# Side-chain substitutions in a minibinder against PRELI domain containing protein 3A

The target is PRELI domain containing protein 3A, isoform X1.

Target sequence: MLLLSHWLGTTVLLGYFKLRVGPKLSSTCHPWDTVIKAAMRKYPNPMNPCVVGVDVVDRNLDPQGRLHSQRLLCTEWGLPSLVRAILGTNRTLTYIKEHSVVDPIEKKMVLCSTNISLTNLVSVDERLVYTPHPENPEETVLTQEAIITVKGVSLSSYLEGLMASTISSNARKGWDAIEWIIQNSESTVS

Starting binder: DDDDDDLQLILYFIAVEALVRKYKEDGGDNEEEARKRFNALLKDGPPEFSGILTRFFEALMKEE

Modelled complex:
Amino acid sequence: MLLLSHWLGTTVLLGYFKLRVGPKLSSTCHPWDTVIKAAMRKYPNPMNPCVVGVDVVDRNLDPQGRLHSQRLLCTEWGLPSLVRAILGTNRTLTYIKEHSVVDPIEKKMVLCSTNISLTNLVSVDERLVYTPHPENPEETVLTQEAIITVKGVSLSSYLEGLMASTISSNARKGWDAIEWIIQNSESTVS
Amino acid sequence: DDDDDDLQLILYFIAVEALVRKYKEDGGDNEEEARKRFNALLKDGPPEFSGILTRFFEALMKEE
């Protein structure tokens, strides 16, 4: 229950639902060090043309030598006027907050992200974990999961499932972006 | 799996649901207008969303 108030003679019981996406495993034929460096430099890339700004707002090492980074992503999708009217927003820019931790000893990168714009409609909370493949150090495994909260909408189980399956099937674009960064970094050795 | 792409797609799902909900609240007797508005929504949107949003729209239109 997001809102449960009856005191002023008006009760608003907002319908919402949560989707749990993942955990989903995928991999690429690049070593972990290469992948995490690309992930930290992921933007801009041609697979994510709507990301128009990235700001590293904080970066520090903790006492265990783990690198903490906070990034703020700005996206501009150009939502059509009909969509903006339906959603009740005039925003053309949205912001996503990312927190990542790179542990070079355990060879593990955890990236957690959430939108901080349009939270009255939707919350997308995503967790990515990059580790070396346990049998092949020249490969990297990504574990992906997300919790998505959609507010003010009530859907049948079938339609919730359709939404969830579509979101979970979109993993390849992230790897295509990482691959592009790797290829452009290796080809421009200076 | 990027938050920005997931967020955009979810917003389109919400918009399509709202469009169909209004059609049904208006009595469900002007299907041509509902489809016109849906096609207008797709026209300026990302072409990669067209297939899944159409499946979602059609399923919503068939529900009671």

All structures and binding outcomes here come from computation, not experiment.

## The N-terminal loop and adjoining helices

Step 1 makes Asp1Ala, Arg37Lys and Glu63Met in the binder, and the modelled interaction gets weaker. Ala1 escapes a like-charge approach to target Glu126, but Met63 gives up a hydrogen bond to target Ser156 and packing on Leu159, which may outweigh that relief. Position 37 remains peripheral.

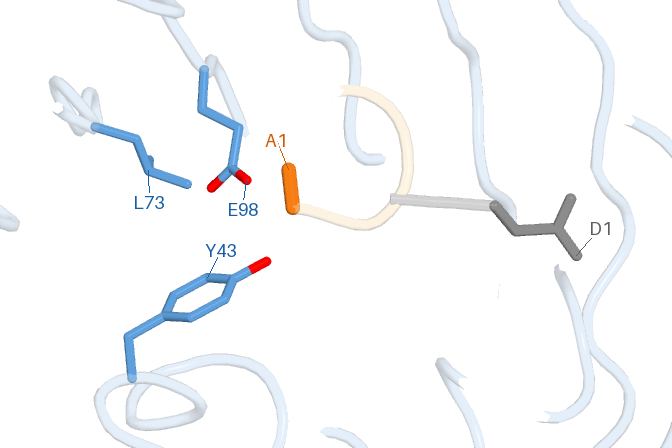
Asp1Ala near target Tyr43, Leu73 and Glu98, with the old binder overlaid on the new pose (old side chain gray, new orange, target blue). In every panel, a dashed line is a polar contact in that particular model; the text counts only contacts that most of the models share.

Step 2, with Asp2Gln, Asp4Gln, Asp6Leu and Gln8Tyr, is predicted to bind far worse and cannot be placed reliably. Asp2 had formed a salt bridge with target Lys42, and Gln8 had rested on target Trp77. Losing that charge pair or crowding the tryptophan could contribute.

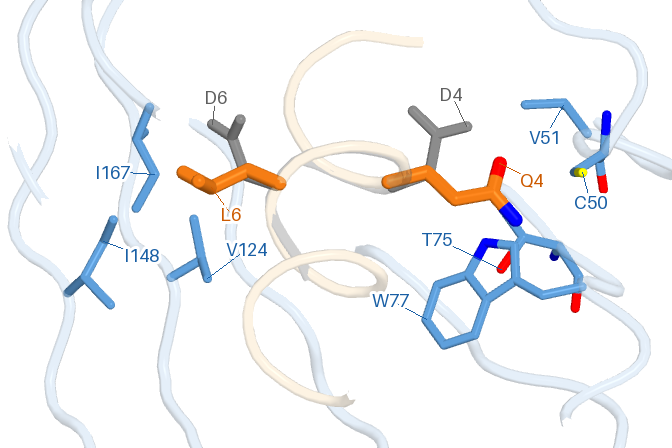
Asp6Leu and Asp4Gln overlaid on the earlier pose, near target Thr75, Trp77 and Ile167.

## The nonpolar face of helix 1

In step 3, Leu9Trp, Ile14Arg and Leu60Asn are strongly disfavored by the calculation, leaving the binding position uncertain. Ile14 had nestled among target Leu87, Leu121, Val150 and Val153, a greasy site probably ill suited to a charge. Asn60 also replaces a nonpolar partner of target Leu159.

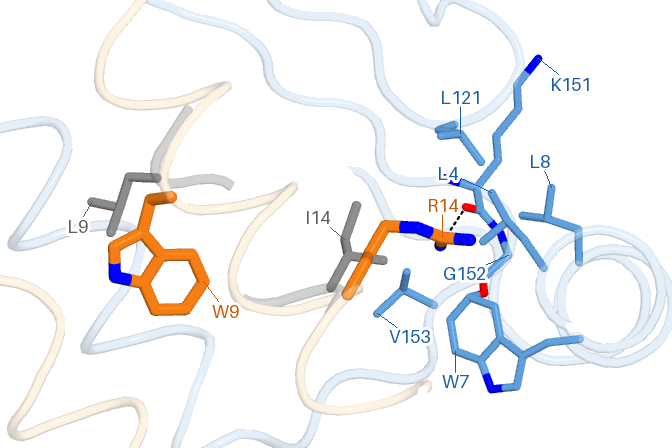
Ile14Arg and Leu9Trp with target Trp7, Leu121 and Val153.

Step 4 combines Ile10Ser, Ala15Glu and Glu63Gly and is expected to be a much weaker binder, with no dependable pose. Serine is likely too small and polar to replace Ile10 against target Val122, Ile148, Val150 and Ile167, while Glu15 puts a charge where alanine met target Ile86.

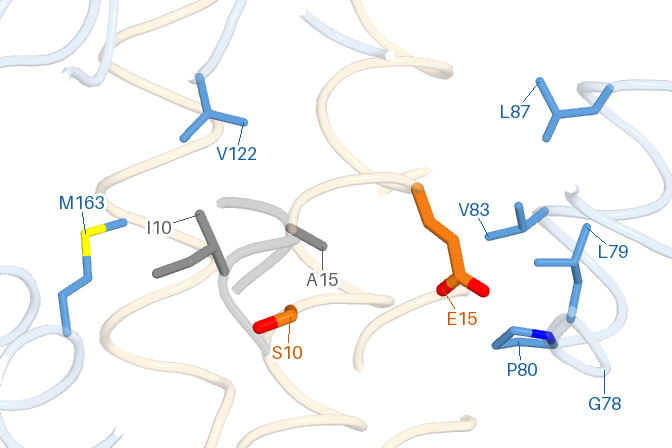
Ile10Ser and Ala15Glu with target Val83, Leu87 and Val122.

Step 5 introduces Asp4Thr, Ile10Phe, Ala15Leu and Glu17Ser, which together are predicted to be harmful. Phe10 reaches further, to target Leu19 and Met163, but binder Leu11 leaves target Leu87, Leu118 and Leu121, and Ser17 only grazes target Val153. Added bulk may shift the helix at its neighbours' expense.

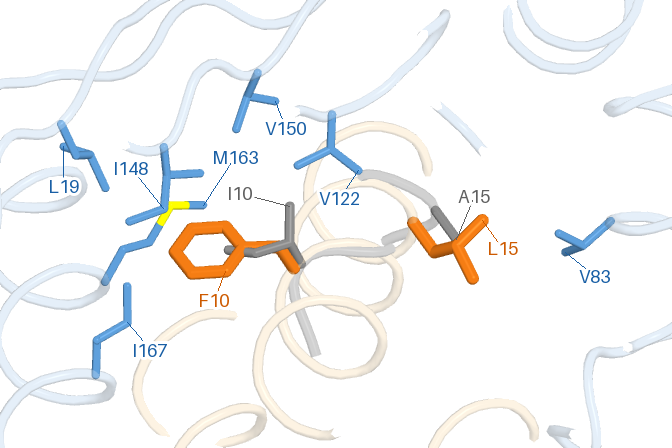
Ile10Phe and Ala15Leu with target Leu19, Val83 and Met163.

## Contacts along the target's strands

Step 6, comprising Asp1Ser, Asp2Asn, Leu7Phe and Asp26Asn, is predicted to bind better and becomes the working design. Ser1 now hydrogen-bonds to target Glu126, and Asn2 to target Ser113 and the Val124 backbone. Binder Asp3 leaves the vicinity of Glu126 and takes over the salt bridge to target Lys42. Phe7 keeps leucine's partners, target Trp77, Asn115, Val122 and Val124, while position 26 stays off the interface. Reduced repulsion is a plausible cause, though no substitution is isolated.

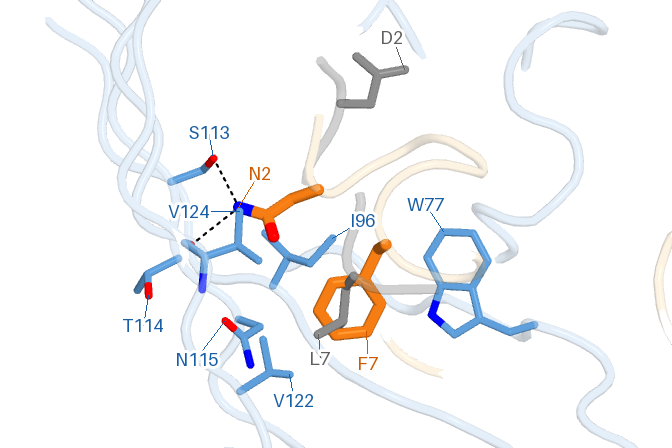
Asp2Asn and Leu7Phe with target Trp77, Ser113 and Val124.

With Ile10Leu, Lys22Arg and Ala34Leu in step 7, the modelled interaction gets stronger, and all are carried forward. Leu10 meets target Ile148 and Ile167 as isoleucine did, and the other new side chains make no lasting target contact. Binder Leu9 and Tyr12 pick up target Ile167 and Leu79, respectively, but the contacts leave the gain largely unexplained.

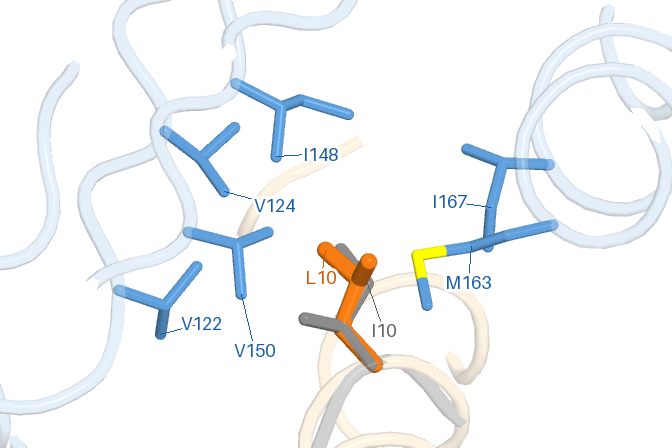
Ile10Leu with target Val122, Ile148 and Ile167.

Step 8, with Phe7Tyr, Phe56Ile and Leu60Ile, is predicted to bind much worse. Tyr7 hydrogen-bonds to target Asn115 but leaves Val122 and Val124. In helix 3, Ile56 retains target Leu159 while losing Leu155, Leu162 and Met163, and Ile60 hardly reaches Leu159. The new polar bond apparently cannot repay the lost packing.

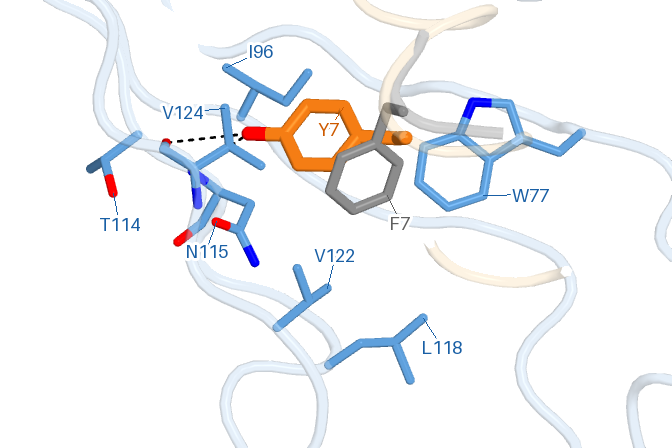
Phe7Tyr with target Trp77, Asn115 and Val124.

## The middle of helix 1 and its flanks

The calculation strongly disfavors step 9, made up of Leu11Asn, Leu41Glu and Ala59Gly, and finds no trustworthy placement. Leu11 had covered target Leu79 and Leu118, Leu41 target Val83, and Ala59 target Tyr158 and Leu159. Polar replacements and a glycine probably strip away this nonpolar cover.

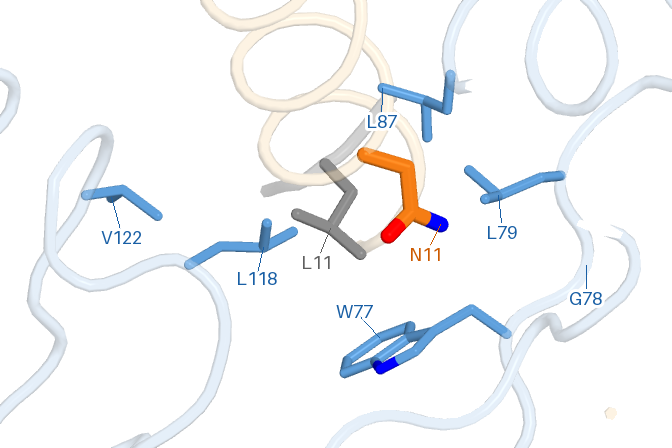
Leu11Asn with target Trp77, Leu79 and Leu118.

Step 10 brings Phe13Tyr, Glu17Leu and Ala18Leu, is expected to give a stronger binder, and becomes the working design. Tyr13 stays against target Met163 and Ile167 while its hydroxyl bonds to Thr166. Leu17 extends beyond target Val153 to Phe17 and Leu155, Leu18 reaches target Leu87, and binder Arg21 bonds to the target's Ser154 backbone. The group likely works by enlarging the nonpolar face and adding polar bonds at its edge.

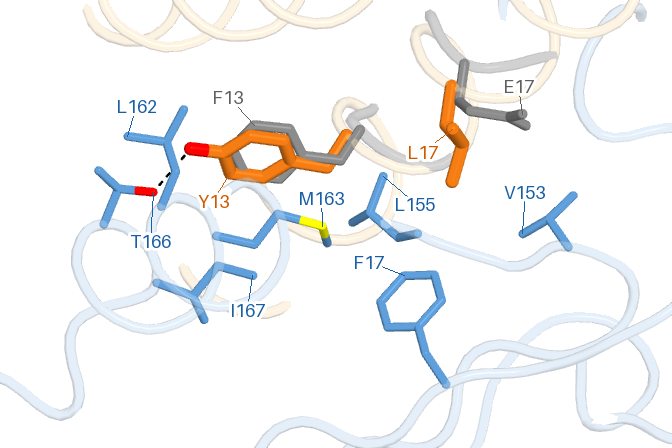
Phe13Tyr and Glu17Leu with target Phe17, Leu155 and Thr166.

## The edges of the interface

Asp6Asn, Arg22Lys and Glu25Trp, in step 11, are predicted to be harmful. Asn6 keeps target Ile167 but loses the salt bridge to Lys173, and Lys22 lacks the hydrogen bond that arginine now makes to the target's Ile86 backbone. New packing by Trp25 on target Thr11 and Leu13 seems insufficient compensation.

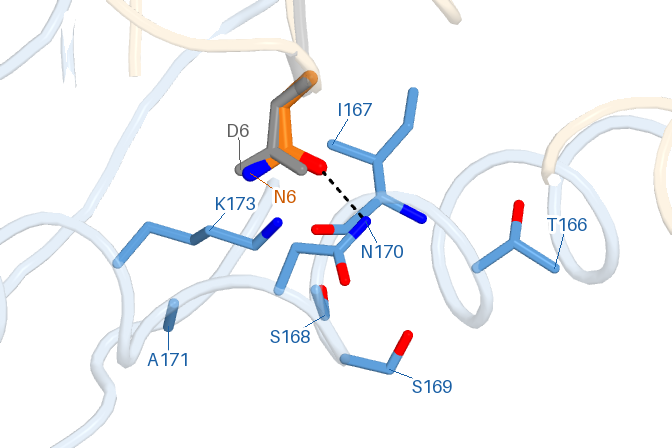
Asp6Asn with target Ile167 and Lys173.

Step 12 applies Ser1Ala, Ile14Val, Arg37Leu and Leu41Pro, and the modelled interaction weakens. Ala1 can hydrogen-bond only through its backbone, binder Asn2 loses its bonds to target Ser113 and Val124, and the shorter Val14 no longer reaches target Val122. These losses may outweigh the new contacts of Leu37 and Pro41 with target Leu4 and Leu82, respectively.

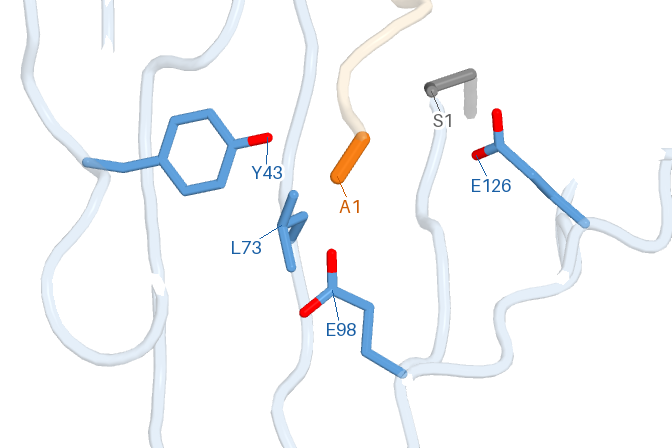
Ser1Ala near target Tyr43 and Glu126, with the old binder overlaid on the new pose.

Step 13, with Leu17Tyr, Arg22Glu, Phe56His and Ala59Phe, is expected to be a weaker binder. Tyr17 trades target Phe17 and Leu155 for contact with Ser154, including a backbone hydrogen bond, and Glu22 disengages. His56 keeps only target Leu162, suggesting that a smaller, polar ring covers this patch poorly. Phe59 does gain target Tyr158.

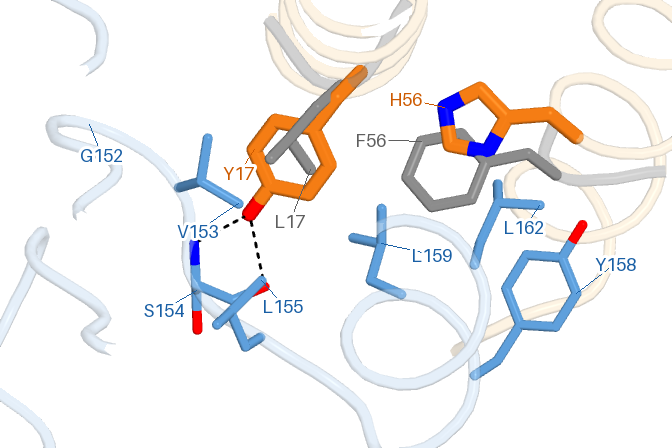
Leu17Tyr and Phe56His with target Ser154, Leu155 and Leu162.

## Buried positions and the N-terminal network

In step 14, Asp4Ser, Leu9Lys and Ile14Glu are predicted to bind far worse. Lys9 leaves target Ile167, and Glu14 lies against target Leu87 and Leu121, losing Val122 and Val150. As with arginine earlier, a charge at this nonpolar site is probably costly. Position 4 makes only glancing contacts either way.

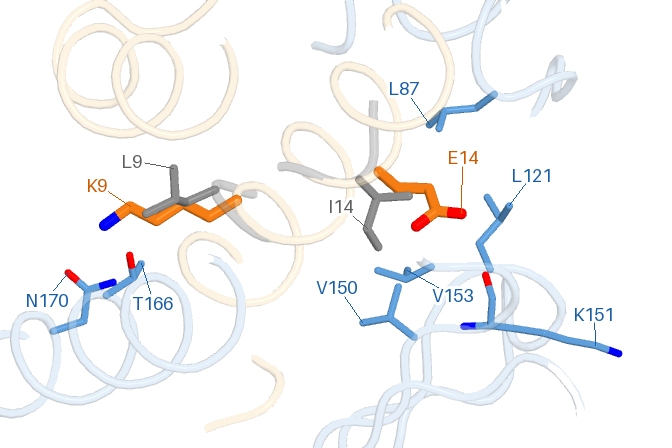
Ile14Glu and Leu9Lys with target Leu87, Leu121 and Thr166.

Step 15 combines Phe7Asp, Arg22Leu, Phe56Ser and Glu63Leu and is heavily disfavored by the calculation, with no settled pose. Small polar groups replace the rings that lay on target Trp77 and Met163, likely leaving both patches uncovered. The side chains that bonded to target Ile86 and Ser156 also disappear.

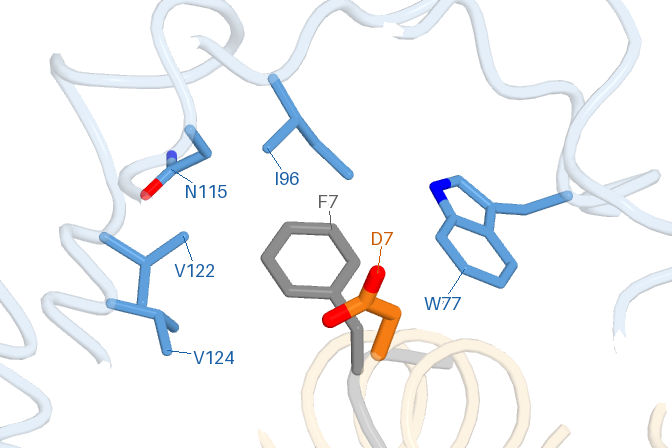
Phe7Asp overlaid on the earlier pose, with target Trp77, Val122 and Val124.

Step 16, with Asn2Ile, Arg22Gly and Arg55Tyr, is predicted to bind worse. Ile2 finds target Val21 and Ala146 but lacks asparagine's hydrogen-bonding side chain, and binder Ser1 and Asp3 lose their links to target Glu126 and Lys42, respectively. Gly22 lets go of target Ile86. A new hydrogen bond from Tyr55 to target Tyr158 apparently does not offset this.

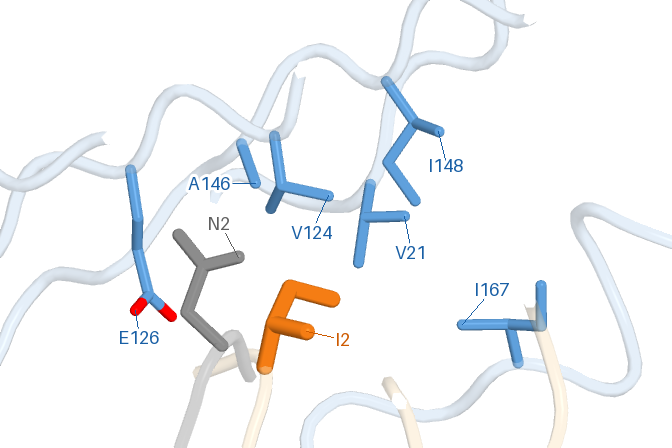
Asn2Ile near target Val21, Val124 and Glu126, with the old binder overlaid on the new pose.

## What the target asks of a binder

The best design carries the substitutions of steps 6, 7 and 10. It has a confidently modelled interface and is predicted to bind far better than the starting binder.

Final binder: SNDDDDFQLLLYYIAVLLLVRRYKENGGDNEEELRKRFNALLKDGPPEFSGILTRFFEALMKEE

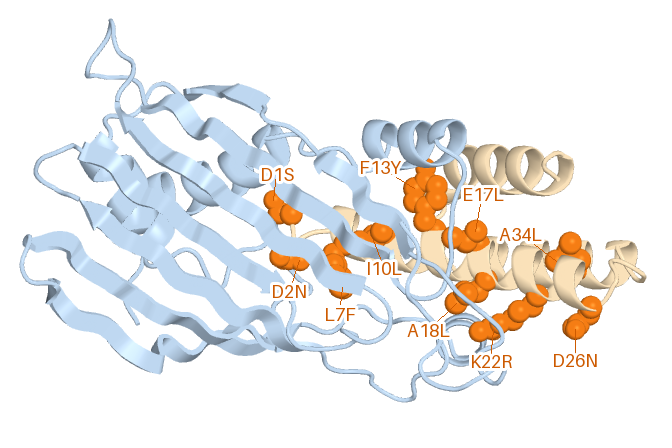
The final complex, with the target pale blue, the binder pale orange and side chains that differ from the start as orange spheres.

Because substitutions came in groups, preferences at single positions are inferences. The predictions favor a continuous nonpolar face on binder helix 1: phenylalanine at 7, leucine or isoleucine at 9, 10, 11, 14, 17 and 18, and tyrosine at 13. Binder Leu41, Phe56 and Leu60 extend that face, with Phe56 spanning the target's Leu155 to Met163 patch.

At the edges, the predictions favor matched polar groups: neutral binder Ser1 and Asn2 near target Glu126, Asp3 toward target Lys42, and Asp5 and Asp6 toward target Lys173. Binder Arg21, Arg22 and Glu63 supply further hydrogen bonds. The calculations argue against clustering acids beside target Glu126, placing charges at binder position 14, shrinking Phe56, and trading nonpolar packing for a hydrogen bond.